Mutating a nanobody against an ArsR/SmtB family transcription factor

The target is an ArsR/SmtB family metalloregulator from Bacillota.

Target sequence: MTEIYKALSDESRLRILNLLLQRELCVCEIEAVLSMSQTNVSRHLNKLRSAGIVGHSKKAQWVYYALNPEFVDQHPYLYQHLKEQLNKEPQFISDLDRLNSGKTQAELCASPATKLLKEKL

Starting nanobody, numbered sequentially along the chain: QVQLVETGGGLVQPGGSLRLSCTASGFTSGLDLMNWVRQAPGKGLEWLSGIWDNNGATYYADSVKGRFTISRDNAKNTLYLQMNSLQPDDTAVYFCAKVEYKETPDYYEPSRVIWGQGTQVTVSS

Structure prediction before any mutation:
Amino acid sequence: MTEIYKALSDESRLRILNLLLQRELCVCEIEAVLSMSQTNVSRHLNKLRSAGIVGHSKKAQWVYYALNPEFVDQHPYLYQHLKEQLNKEPQFISDLDRLNSGKTQAELCASPATKLLKEKL
Amino acid sequence: QVQLVETGGGLVQPGGSLRLSCTASGFTSGLDLMNWVRQAPGKGLEWLSGIWDNNGATYYADSVKGRFTISRDNAKNTLYLQMNSLQPDDTAVYFCAKVEYKETPDYYEPSRVIWGQGTQVTVSS
Repeated sequence: MTEIYKALSDESRLRILNLLLQRELCVCEIEAVLSMSQTNVSRHLNKLRSAGIVGHSKKAQWVYYALNPEFVDQHPYLYQHLKEQLNKEPQFISDLDRLNSGKTQAELCASPATKLLKEKL
Repeated sequence: QVQLVETGGGLVQPGGSLRLSCTASGFTSGLDLMNWVRQAPGKGLEWLSGIWDNNGATYYADSVKGRFTISRDNAKNTLYLQMNSLQPDDTAVYFCAKVEYKETPDYYEPSRVIWGQGTQVTVSS
């Protein structure tokens, strides 16, 4: 229980978690939506994963993160509280607007590469 | 050593079509993103389209969406760009580019870019 609250006591991790409350995402999607580095996103995801809040899987050479089903089953009231409360703050609403902008995973995950292709000549 | 060679450039009339090819040689590993990029005379680079090698997912710049189609023939190790409804402002040198990714335990990150030499496309009456 203490480890869960420690993992939740950070704004960047709450922003990441709020995206994952919507659906399963890759690190590169989270990076693109939140404008955070992949290293920083990965570090925060590892803290959430160590607390049992999120899990990950590999599908067709993509690494996806999602809410851990055991976390939802073991902490249904905390899960529901997070779902309802995070969507009330302006920063988190803005994050969801960017996630739902109509860009595909292919576009979001390619964003770092397309920047490199414009800068390297 | 990985090399990319573009072919299929040339002169076309406005409204015409052209298909560019990019053949890759050499061994690569991991996840790759294959791209088309162009440079018009006196302009900077403009990214046009990409295709992920792992699942074939494609995406396009708004400026070419609906007119250009990226595709790949894995048996021939060849990337294509089908260009339709060409206009004079599509005149440019067209490059293919490979972005190689390396796997970490938690994600994939770009590690290097390999460029082709380019092929000239000219759209003129």

Binding was never measured, and all structures and effects described here are computed predictions.

What does L31S do in the nanobody's CDR1? Predicted binding is reduced, so the starting design remains the reference, the best design so far. Leucine and serine both only graze target Gln61. Elsewhere, binder Asn54 and Asp106 lose hydrogen bonds to the target's Ala60 backbone and Tyr65, respectively, which suggests an indirect cost.

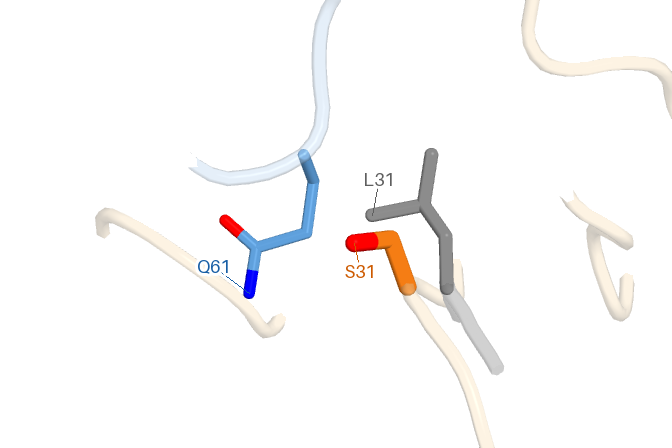
L31S beside target Gln61, with the old side chain gray, the new one orange and the target blue. These views use one predicted model apiece and draw its polar contacts as dashes; the description keeps to bonds found in a majority of the models.

How does D106Y/Y107M fare in CDR3? It is expected to reduce affinity. In the reference, binder Asp106 forms a salt bridge with target Arg49 and hydrogen bonds with Ser42, Asn46 and Tyr65, while binder Tyr107 rests against target Val27, Gln38 and Ser42. The variant cannot be placed reliably on the target, and neither mutation can be blamed alone.

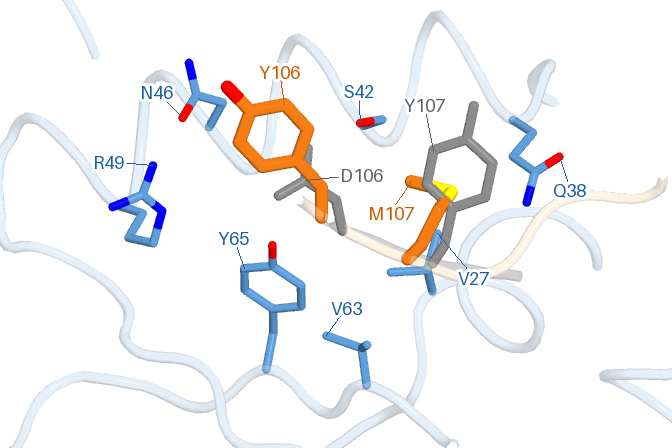
D106Y/Y107M with target Val27, Gln38, Ser42, Asn46, Arg49 and Tyr65.

Does T104K, which adds a positive charge to CDR3, matter? Predicted binding is essentially unchanged, and the mutation is not kept. Neither side chain touches the target consistently, so the charge probably finds no partner.

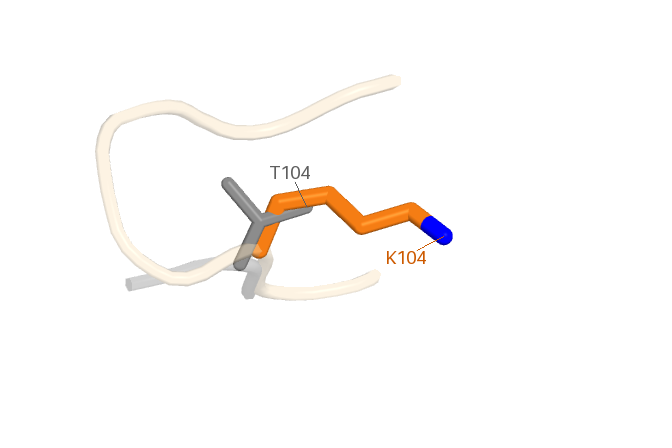
T104K, with no target residue near enough to draw.

What follows from W52D/N54L in CDR2? Predicted binding is sharply reduced, with no dependable bound structure. In the reference, binder Trp52 lies against target Trp62, Ala106, Cys109 and Ala110 and hydrogen-bonds to the Ala106 backbone. Binder Asn54 bonds to the backbone of target Ala60. A small, charged aspartate probably suits that largely nonpolar patch poorly, and leucine's side chain cannot hydrogen-bond, but the two effects are not separated.

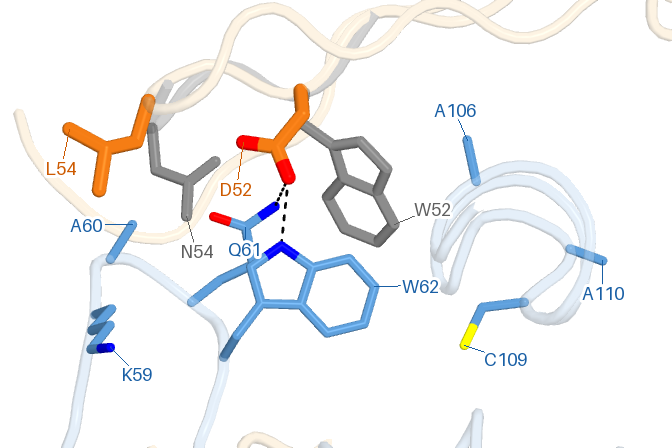
W52D/N54L with target Ala60, Gln61, Trp62, Ala106, Cys109 and Ala110.

What if Y108A/E109Y moves a tyrosine one step along CDR3? Expected affinity stays about level, and the reference stands. Binder Tyr108 hydrogen-bonds to target Lys58 and contacts Gln61 and Val63, whereas alanine meets target Trp62. Either residue at binder position 109 merely brushes target Gln38. New packing, including binder Pro110 against target Pro112, may offset the losses.

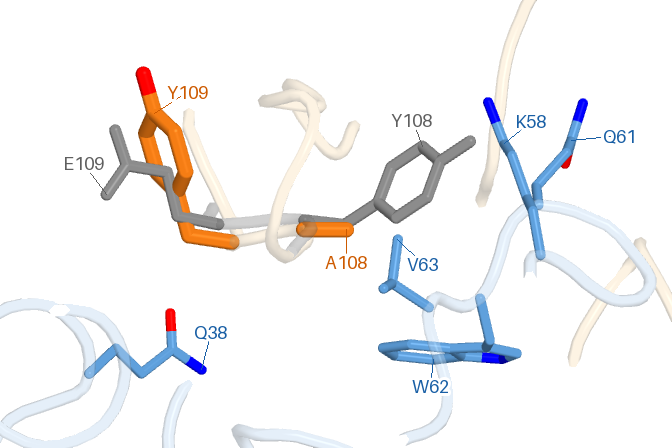
Y108A/E109Y with target Gln38, Lys58, Gln61, Trp62 and Val63.

How does CDR1 respond to N35S? The mutation is expected to reduce affinity, and the variant's placement is uncertain. Binder Asn35 joins Val37, Val99 and Trp115 around Leu117 on a target helix, and the shorter serine may leave a gap there.

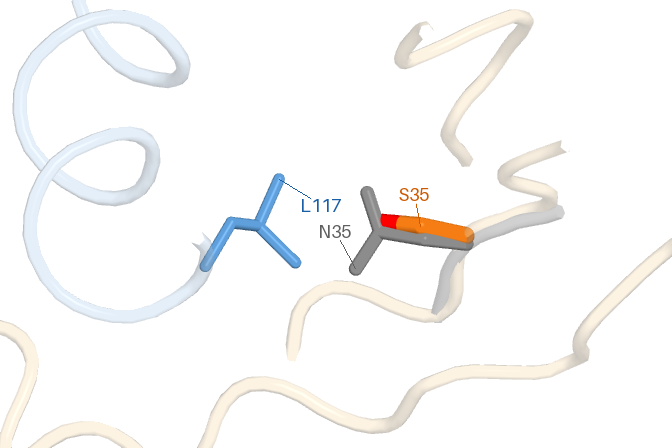
N35S beside target Leu117.

What comes of L31F/D106Y, spanning CDR1 and CDR3? Predicted binding is improved, and this variant becomes the reference. Binder Phe31 lies against target Gln61 and Trp62, where leucine hardly made contact. Binder Tyr106 trades the aspartate's polar network for packing against target Thr39 and Ser42. Since D106Y also appeared in an unfavorable pair, the ring at position 31 is a plausible contributor, but neither mutation is tested alone.

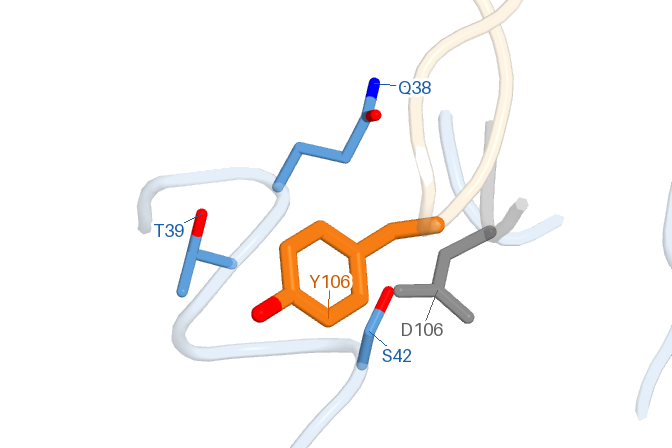
D106Y near target Gln38, Thr39 and Ser42, with the old binder laid onto the new pose.

What is the effect of E103L in CDR3? Predicted binding is reduced. Binder Glu103 pairs with target Lys58 in the starting design but has no consistent partner in this reference, and leucine only skims target Gln61. Binder Tyr106 and Tyr108 both gain and lose packing, so the contacts offer no clear explanation.

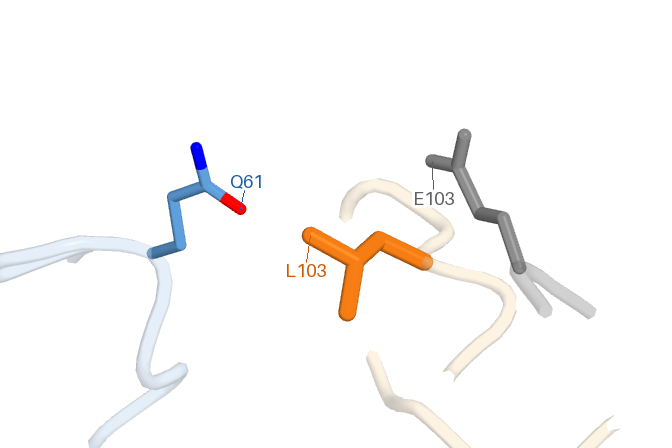
E103L beside target Gln61.

Where does V99L/Y106A, also in CDR3, lead? Expected affinity falls steeply, and no trustworthy complex emerges. In the reference, binder Val99 fits against target Ala113 and Leu117, and binder Tyr106 covers target Thr39 and Ser42. Leucine may crowd the first site, alanine may leave the second bare, or both.

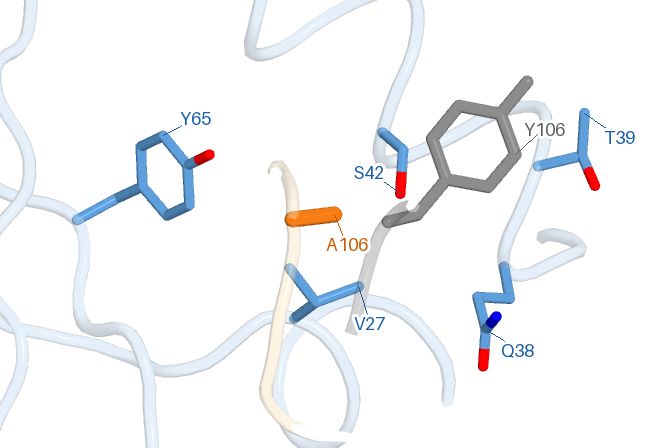
Y106A with target Val27, Gln38, Thr39, Ser42 and Tyr65.

How about F31Y/Y59Q, in CDR1 and CDR2? This pair is expected to reduce affinity greatly, leaving the bound arrangement unclear. It adds a hydroxyl to the ring beside target Gln61 and Trp62, and puts a flexible amide where binder Tyr59 met target Ala106, Glu107 and Ala110. Either polar group might be costly to bury without a partner.

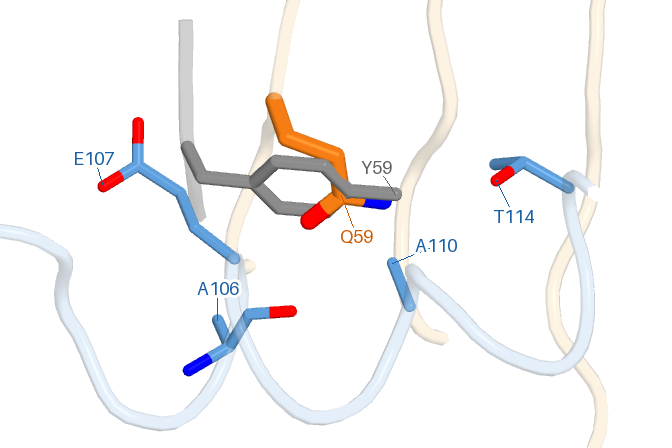
Y59Q with target Ala106, Glu107, Ala110 and Thr114.

What does Y59D do on its own? Predicted binding is strongly reduced, again without a reliable structure. The mutation places a negative charge where the tyrosine touched target Glu107 and two alanines. Repulsion from the glutamate and the cost of burying a charge are likely reasons.

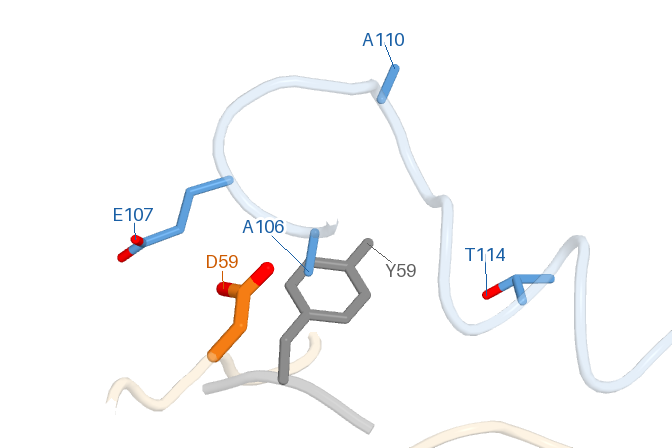
Y59D with target Ala106, Glu107, Ala110 and Thr114.

What happens with W52Y/Y106D, which changes a CDR2 ring and restores the original CDR3 aspartate? A large loss of affinity is predicted, and the new contacts cannot be determined. The starting design accommodates binder Asp106, which casts suspicion on Tyr52: it may not reproduce tryptophan's fit between target Trp62 and the helix bearing Ala106. The reversion could also matter in this background.

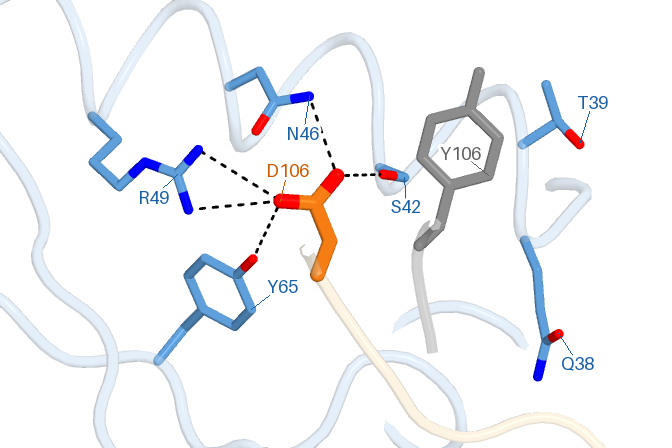
Y106D with target Thr39, Ser42, Asn46, Arg49 and Tyr65.

How does N35S/N55Y, across CDR1 and CDR2, compare? Predicted binding is much reduced, with no settled placement. N35S, beside target Leu117, was already unfavorable alone. Binder Asn55 scarcely reaches target Trp62, and a bulky tyrosine might crowd that edge, though the changed reference leaves its share uncertain.

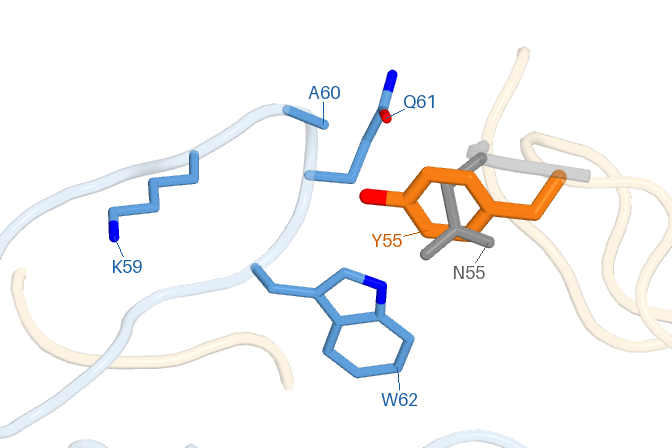
N55Y with target Lys59, Ala60, Gln61 and Trp62.

What does Y107N bring to CDR3? It is expected to enhance affinity, and it joins L31F/D106Y in the reference. Binder Tyr107 touched target Cys26, Cys28, Gln38, Trp62 and Val63. Asparagine keeps the last two, adds target Val27 and hydrogen-bonds to the Val63 backbone. A compact amide that pairs with this strand probably suits the site better than a large ring.

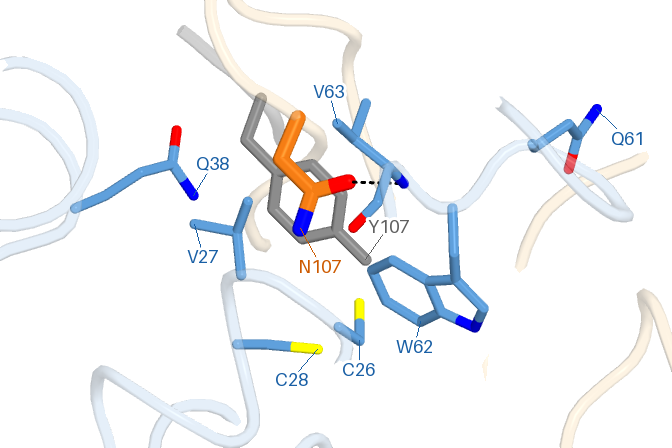
Y107N with target Cys26, Val27, Cys28, Gln38, Trp62 and Val63.

What results when L33F/Y59A adds a ring to CDR1 and removes one from CDR2? Predicted binding is improved, and both mutations are carried forward. Binder Phe33 keeps leucine's contact with target Ala110 and extends to Ala113. Binder Ala59 gives up target Ala110 but retains Ala106 and Glu107, and the binder's framework Lys65 gains a salt bridge with that glutamate. The small alanine may make room for the lysine, although the credit cannot be divided between the mutations.

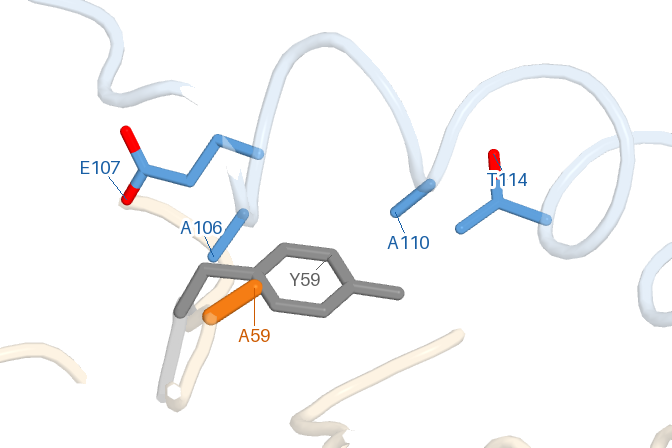
Y59A with target Ala106, Glu107, Ala110 and Thr114.

Does P105E in CDR3 make a difference? It is expected to reduce affinity and is not kept. Neither residue holds a lasting target contact, but binder Asn107 loses touch with target Val27 while binder Asn54 gains packing against target Ala60. Proline's rigidity may help shape the loop.

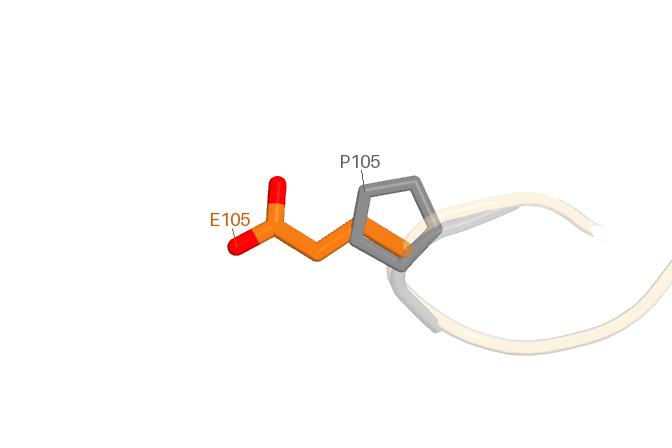
P105E, with no target residue near enough to draw.

The best design overall carries L31F/L33F/Y59A/D106Y/Y107N. Its interface is modelled with confidence, and its predicted binding is greatly improved over the start.

Final sequence: QVQLVETGGGLVQPGGSLRLSCTASGFTSGFDFMNWVRQAPGKGLEWLSGIWDNNGATAYADSVKGRFTISRDNAKNTLYLQMNSLQPDDTAVYFCAKVEYKETPYNYEPSRVIWGQGTQVTVSS

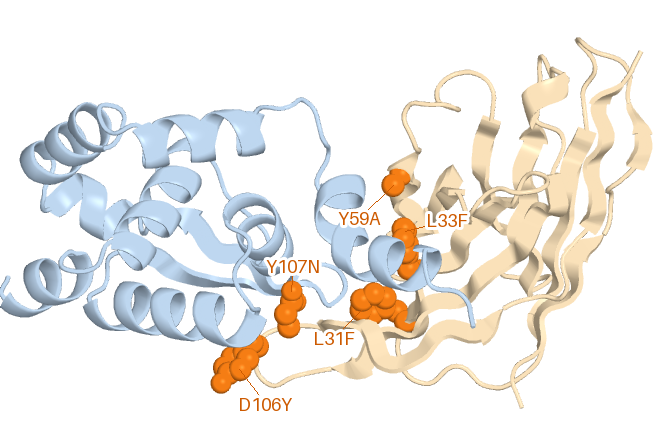
The final complex, with the target pale blue, the binder pale orange and side chains that differ from the start as orange spheres.

The predictions favor a binder that covers target Trp62 and the helical surface from Ala106 to Leu117 with mostly nonpolar side chains. Binder Trp52 bridges the two, with Phe31 beside target Trp62 and Phe33 over the alanines, while binder Asn35, Val37, Val99 and Trp115 surround target Leu117. Alanine at binder position 59 works alongside Phe33, with Lys65 meeting the charge of target Glu107. In CDR3, they favor Pro105, Tyr106 against the helix bearing target Ser42, and an asparagine at 107 bonded to the target's Val63 backbone.

They disfavor acidic residues at binder positions 59 and 105, serine at 31 or 35, and leucine at 103. Replacing binder Trp52 also looks costly, although that evidence comes only from paired mutations.